Reading a nanobody interface, edit by edit

A small alanine on a helix of the target leaves room for larger side chains to gather over it, and a histidine and a phenylalanine of the starting nanobody do just that. The target is a DUF4440 domain-containing protein from Alphaproteobacteria. All structures and binding outcomes here come from computation, with nothing measured at the bench.

Target sequence: MRSTGARDHEELKRLNARINDAENRGDRVFLAAVLAPKFAFQRADPERTVDDAGTFLQKVAPGGERTIRVLKPIQLFNDRALVQCIVTQGGRDYHNLRLFVRRDEEWKLLAWANEPH

Starting nanobody (VHH): QVQLVESGGGLVQAGGSLKVSCAASGRLSDFSLIAWFRQAPGKEREFVSGIIHGSYKHYADSVKGRFTISRDNTKNTVSLQMDSLKPEDTAVYYCAAATRLPLGFLSSRRMDYWGQGTQVTVSS

Folding the sequences together gives this model.
């Protein structure tokens, strides 16, 4: 089934909000479902640590009070999408770059990097 | 077709230990989830433990701290070490696998492949 661009934009905006909520709740099961195989996350630390899916999930913990603002435009490339968002945590903003891929009509998070704003 | 074959079930006294193993005909790396479910008489199959995305270990609350899941890529097996067994752990234990992780993927209805099961009986 083919999705329209407007449907994809709304779906991705909603998915990124759900990811933010899941991180705050420590919902590792939901997050595991969102991650694509070969997921990689380059963190903002000085070492530029790159976590795979298992390591990311192990580090998820409840108690975060992240808020998220998804930036426009969301760039769509067939079955890929590039999303930028600002996540505020602990009074500090992080600029996030997330690459999503569509598999079986579901958007999955394949790659993620963030930096302090 | 993927085949999953369980082994290691048996009878054990409460407080004892048992290890069940699952041999897979396909590469374990081809599965986003490989898991153990169990089914007691008259009950639904329930999730026990799984390895998600090849490395993240997840446990049902009822077995956390007593059961340990492990993977041996050389033997292409996944095992469940069950310690401090209770009569309530009595069930048929099933190996299951999924290549995709849709939402709700810990439900038995979401698994792509099942083994035939191995009986674990814990006596008082």

Residues are numbered sequentially along each chain, not by an antibody scheme. The binder's CDR2 loop meets the target with His53, Tyr56 and His58, and its CDR3 loop with Arg100, Leu101, Leu103, Phe105 and Leu106. Edits always refer to the binder, and each design is built from and compared with the baseline, the best design up to that point.

1. How does predicted binding shift, if at all, with R100E and P102S? It shifts upward. In CDR3, Arg100 forms a salt bridge with the target's Asp104, while Glu100 pairs with the neighboring target Arg103, at the price of sitting near Asp104's like charge. Pro102 grazes target Ala33 and Glu106, and Ser102 also brushes Lys108. The new charge pairing or a more flexible loop could be responsible. Both edits enter the baseline.

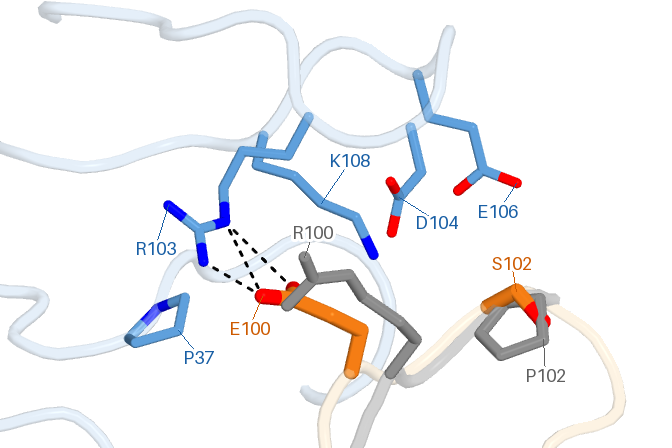
R100E and P102S near target Arg103, Asp104, Glu106 and Lys108, with old side chains in gray, new ones in orange and target residues in blue. These views use one predicted model apiece and draw its polar contacts as dashes; a bond that most other predictions lack is treated as absent in the text.

2. What is the expected binding outcome of Y56L, E100T and F105M? Probably much diminished binding. In the baseline, Tyr56 lies against the target's Arg28, Leu57 and Gln58, Phe105 covers its Val29, Ala32 and Ala33, and Glu100 pairs with its Arg103. The new design cannot be placed reliably, so its contacts are unknown. Giving up both flat rings and a charge may remove too much at once.

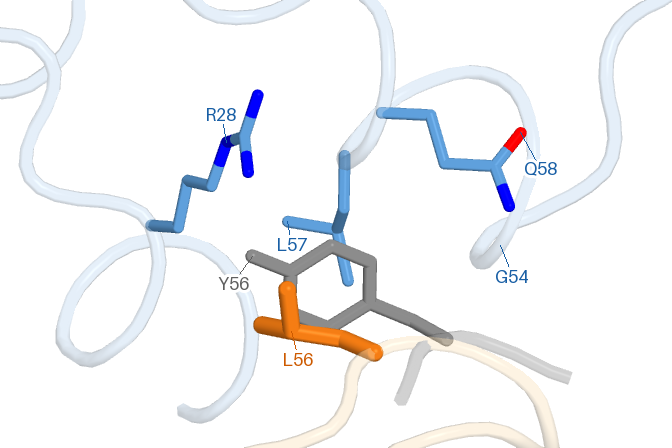
Y56L beside target Arg28, Leu57 and Gln58.

3. Is the design with I52Y and Y56I predicted to be a poorer binder than the baseline? Yes, far poorer. Ile52 in CDR2 only skims target Ala32 and Leu57, so Tyr56 supplies the more substantial contact. With no trustworthy placement of the new design, the reason is uncertain, but a ring at 52 evidently fails to make up for a branched side chain at 56.

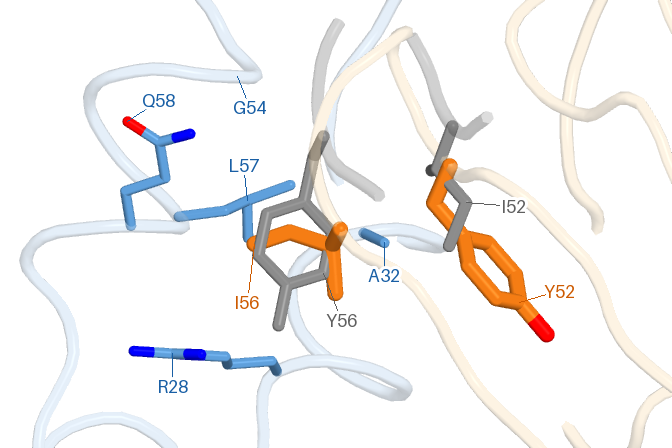
I52Y and Y56I among target Arg28, Ala32, Leu57 and Gln58.

4. In a word or two, what is the predicted consequence of L101Y, S102R and L103D? Steep decline. Tyr101 keeps Leu101's backbone hydrogen bond to target Lys108 and its contact with Ala32, adding Ala33, and Arg102 gains a salt bridge to target Asp104. But where Leu103 rests on the target's Phe30, Asp103 sits near the like charge of its Glu106. Phe105 also slips off target Val29 and Ala32, and Tyr56 off Gln58. The lost packing seems to outweigh the new bridge.

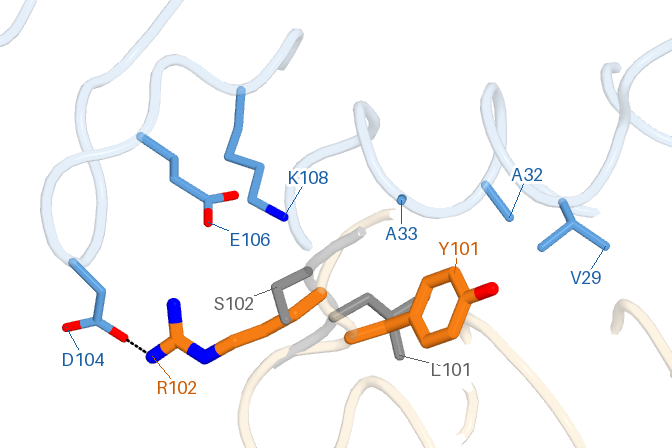
L101Y and S102R near target Ala32, Ala33, Asp104 and Lys108.

5. Do R109E and M111Q make this a weaker binder in the prediction? Not weaker; stronger, in fact. Neither CDR3 position touches the target consistently before or after, so contacts do not explain the gain. An effect on loop shape or overall charge is conceivable. Both edits are carried forward.

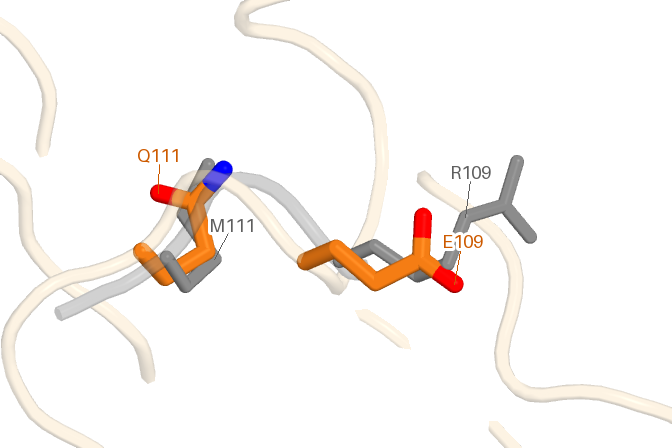
R109E and M111Q, with no target residue close enough to draw.

6. Which way, if any, does modelled binding move with Y56K, L101Y and F105Y? Sharply downward. The edits replace the ring lying against target Arg28 with a positive charge, enlarge the leucine on target Ala32, and add a hydroxyl to the ring over the target's nonpolar helix face. Charge repulsion or crowding is plausible, but the model finds no dependable arrangement in which to check either.

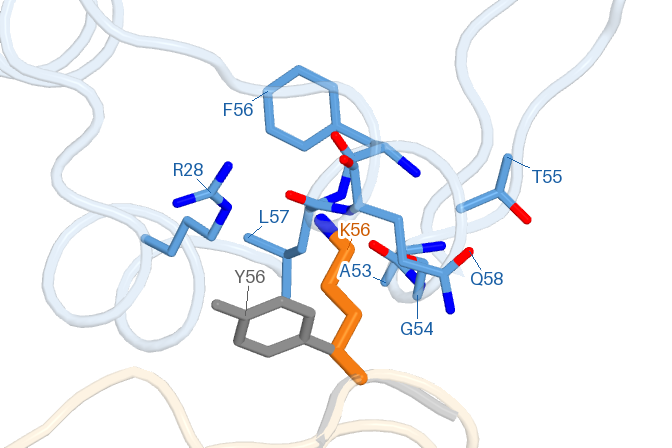
Y56K, laid onto the earlier design's pose, near target Arg28, Leu57 and Gln58.

7. What outcome is expected from L28T and S108A? Probably unchanged binding. Position 28 in CDR1 and position 108 in CDR3 make no lasting contact with the target in either form. Glu100 loses a contact with target Pro37 that the baseline now has, at no apparent cost. The edits are not kept.

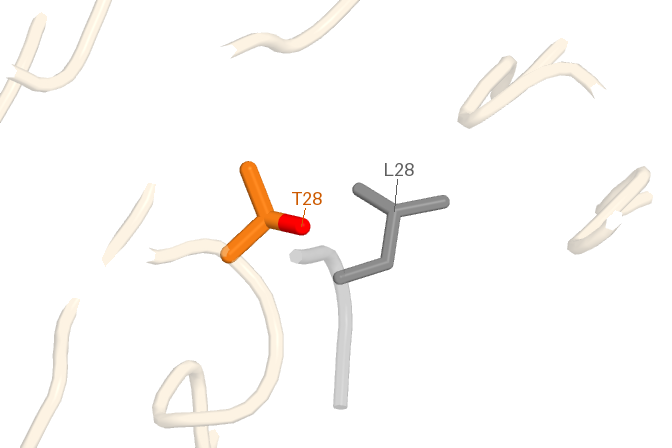
L28T, with no target residue near enough to show.

8. Is the design with S102T and F105L a poorer predicted binder than the baseline? Yes, it is poorer. Thr102, like serine, touches the target only lightly, and Glu100 again leaves target Pro37. Leu105 still reaches target Val29, Ala32 and Ala33, but may cover these small side chains less fully than a broad phenyl ring does.

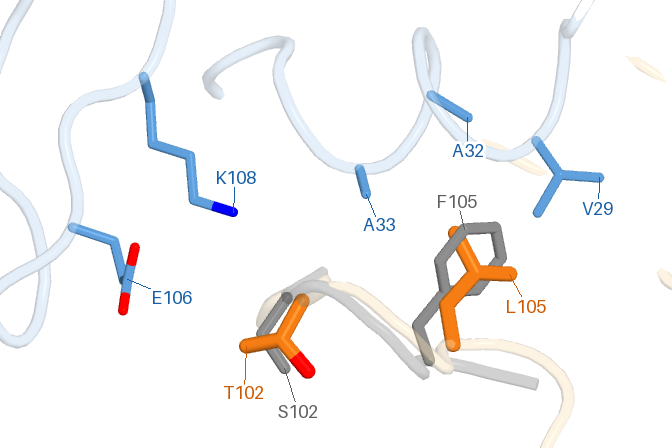
S102T and F105L near target Val29, Ala32, Ala33 and Lys108.

9. Put briefly, what is the computed effect of S102T with F105I? A large decline. Ile105 holds only target Val29, losing Ala32 and Ala33, although the binder's Ile52 now settles against Ala32. Thr102 stays peripheral, and Glu100 loses target Pro37 as before. Since this design differs from the previous one only at 105, isoleucine is the poorer choice there, perhaps because branching next to the backbone limits its reach across the helix.

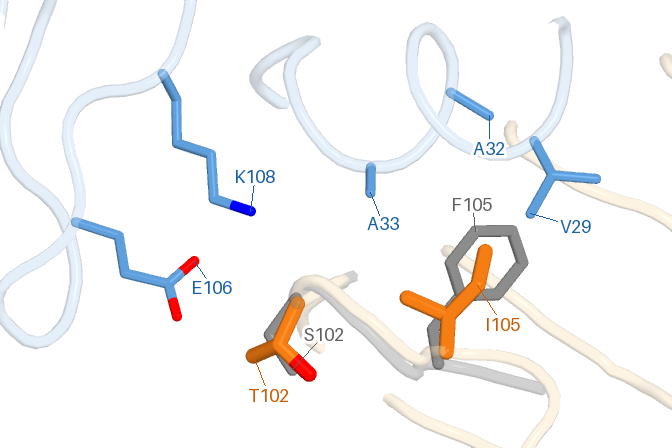
S102T and F105I near target Val29, Ala32, Ala33 and Glu106.

10. Would H53Y, A98K and T99R weaken predicted binding? No, they strengthen it. His53 hydrogen-bonds to the backbone of target Ala32 and nestles against Ala32, Leu35 and Ala53. Tyr53 keeps all this, adds a hydrogen bond to the Leu35 backbone and reaches target Leu57. A longer ring with a polar tip suits a nonpolar patch edged by exposed backbone. Positions 98 and 99 in CDR3 stay clear of the target, making Tyr53 the likeliest contributor, though it is not tested alone. All three edits join the baseline.

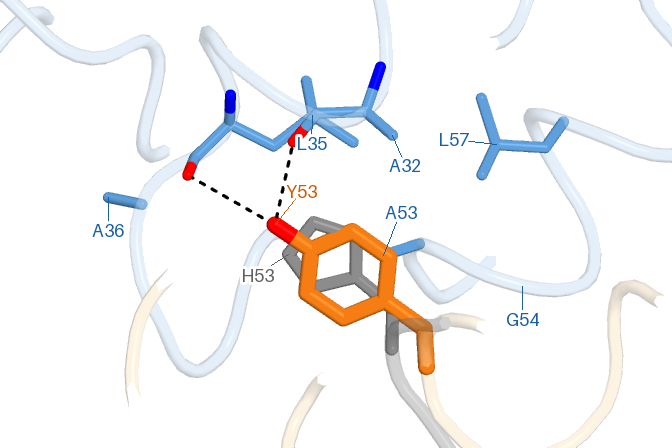
H53Y among target Ala32, Leu35, Ala53 and Leu57.

11. How does predicted binding shift, if at all, with Y53L and Y56D? It shifts far downward. Leu53 retains only the contact with target Ala32, and its side chain cannot make tyrosine's hydrogen bonds. Asp56 forms a salt bridge with target Arg28 but gives up the ring's packing against Arg28, Leu57 and Gln58. The charge pair appears to be poor compensation for so much lost surface.

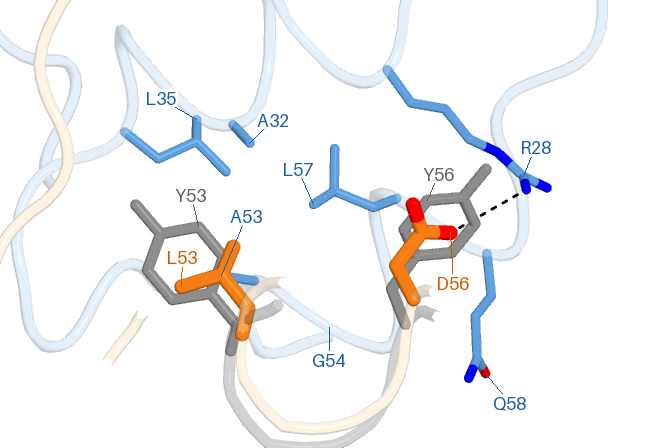
Y53L and Y56D near target Arg28, Ala32, Leu35, Leu57 and Gln58.

12. What is the expected binding outcome of H58Y and E100Y? Probably little change. Tyr58 leans on target Val29 as histidine does, and Tyr56 gains a hydrogen bond to target Arg28. Tyr100 keeps glutamate's packing with target Pro37 and Arg103, shedding both the Arg103 salt bridge and the repulsion from Asp104. These changes may cancel, which suggests the bridge is replaceable. The baseline stands.

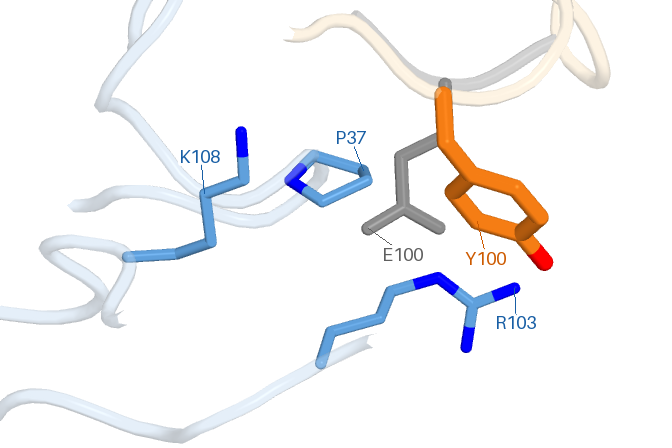
E100Y beside target Pro37, Arg103 and Lys108.

13. Is the design with I52M and Y56H modelled as a poorer binder than the baseline? Yes, a poorer binder. Met52 grazes target Ala32 and loses isoleucine's light touch on Leu57. His56 stays against target Arg28 and Leu57 but no longer against Gln58, possibly because its ring is smaller. A new salt bridge from Glu100 to target Lys108 does not make up the difference.

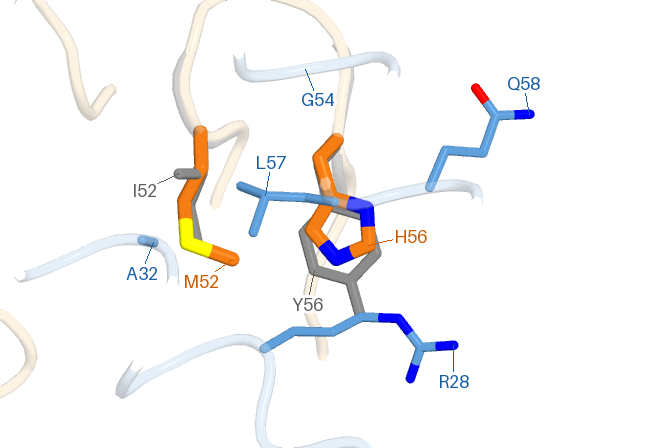
I52M and Y56H near target Arg28, Ala32, Leu57 and Gln58.

14. What is the predicted consequence of Y56F, E100S and S102V? Decline. Phe56 preserves tyrosine's contacts with target Arg28, Leu57 and Gln58, and Val102 remains as marginal as serine. Short Ser100, however, loses glutamate's hold on target Pro37 and Arg103. That is the most visible loss, though the missing hydroxyls at 56 and 102 could matter too.

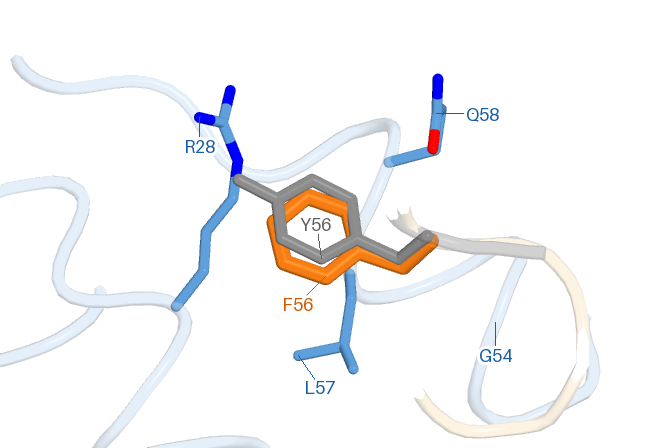
Y56F beside target Arg28, Leu57 and Gln58.

15. Do L101N and L103D make for a weaker predicted binder? Yes, much weaker. Asn101 keeps the hydrogen bond to target Lys108, which uses the binder's backbone, but loses leucine's packing on Ala32. Leu103 sits against target Phe30 and Ala33, whereas Asp103 merely brushes Ala33 and Glu106. Glu100 gains a bridge to target Lys108 and escapes Asp104, yet polar side chains seem unable to stand in for these leucines.

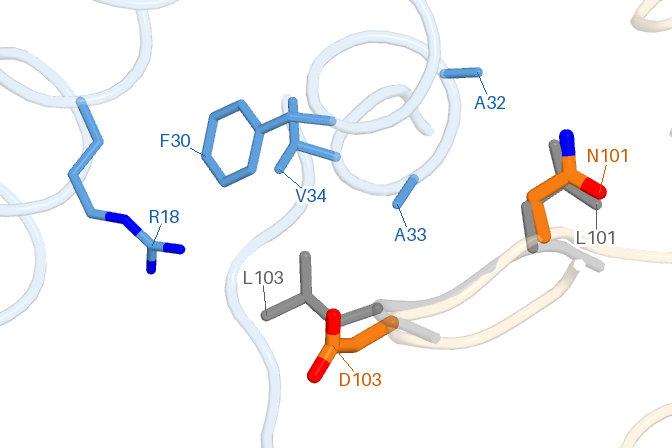
L101N and L103D near target Phe30, Ala32 and Ala33.

16. Which way, if any, does computed binding move with L103D and L106V? Steeply downward. Asp103 now finds a salt bridge with target Arg18, again abandoning Phe30 and Ala33. The shorter Val106 hardly reaches target Val29, on which Leu106 rests. Every design with Asp103 fares much worse, consistent with a need for hydrophobic cover here, although each carries other edits.

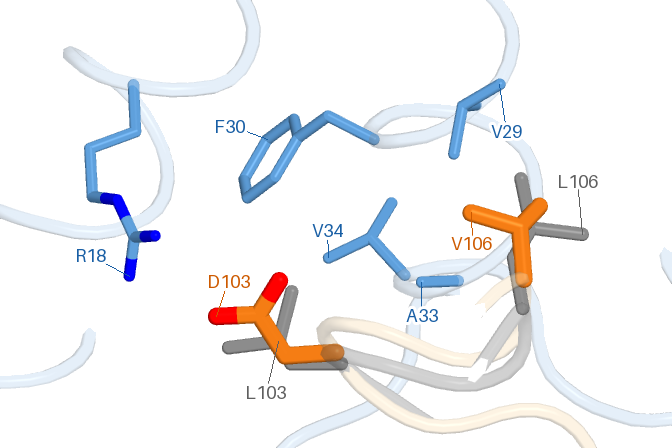
L103D and L106V near target Arg18, Val29, Phe30 and Ala33.

17. What outcome is expected from Y56E and E100W? Probably diminished binding. Glu56 lies against target Arg28, forms a salt bridge with it and hydrogen-bonds to Gln58, but loses Leu57. Trp100 trades the Arg103 salt bridge for broad contact with target Ala36, Pro37, Val101, Arg103 and Lys108. Uncovering Leu57 may cost more than these gains return, though either edit could be responsible.

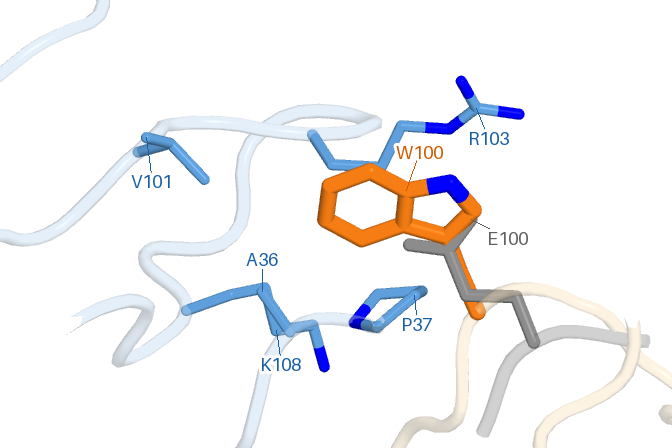
E100W among target Ala36, Pro37, Val101, Arg103 and Lys108.

The best overall is design 10, which carries H53Y, A98K, T99R, R100E, P102S, R109E and M111Q. It is predicted to bind far better than the starting nanobody, through a confidently modelled interface that also includes a backbone hydrogen bond from its Ser55 to target Gln58.

Final sequence: QVQLVESGGGLVQAGGSLKVSCAASGRLSDFSLIAWFRQAPGKEREFVSGIIYGSYKHYADSVKGRFTISRDNTKNTVSLQMDSLKPEDTAVYYCAAKRELSLGFLSSERQDYWGQGTQVTVSS

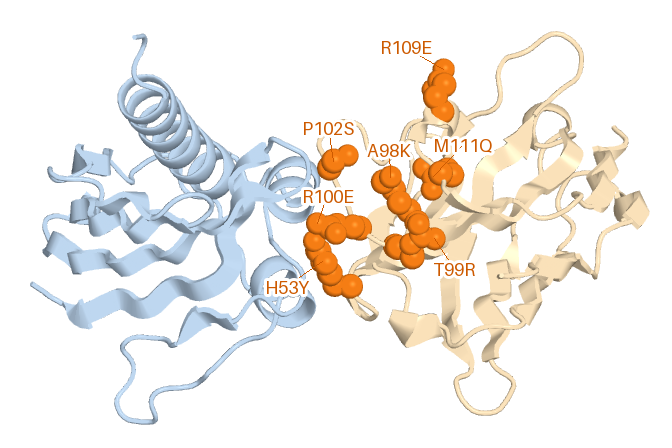
The final complex, with the target in pale blue, the binder in pale orange and side chains that differ from the start as orange spheres.

For this target, the predictions favor close hydrophobic cover of the helix bearing Val29, Phe30, Ala32 and Ala33. The binder supplies it with phenylalanine at 105 and leucines at 101, 103 and 106, while the backbone at 101 bonds to target Lys108. In CDR2 they favor tyrosine at 53, whose ring packs while its side chain reaches the target backbone at Ala32 and Leu35, and tyrosine at 56, spanning target Arg28, Leu57 and Gln58. Every design replacing Tyr56 falls behind, though always alongside other edits.

Position 100 looks more tolerant, with glutamate or tyrosine able to lie against target Pro37 and Arg103, and either histidine or tyrosine at 58 can meet target Val29. The predictions argue against aspartate at 103, isoleucine at 105, and shrinking the side chains that cover the helix. Above all, they discourage giving up that cover, or the ring at 56, in exchange for a salt bridge.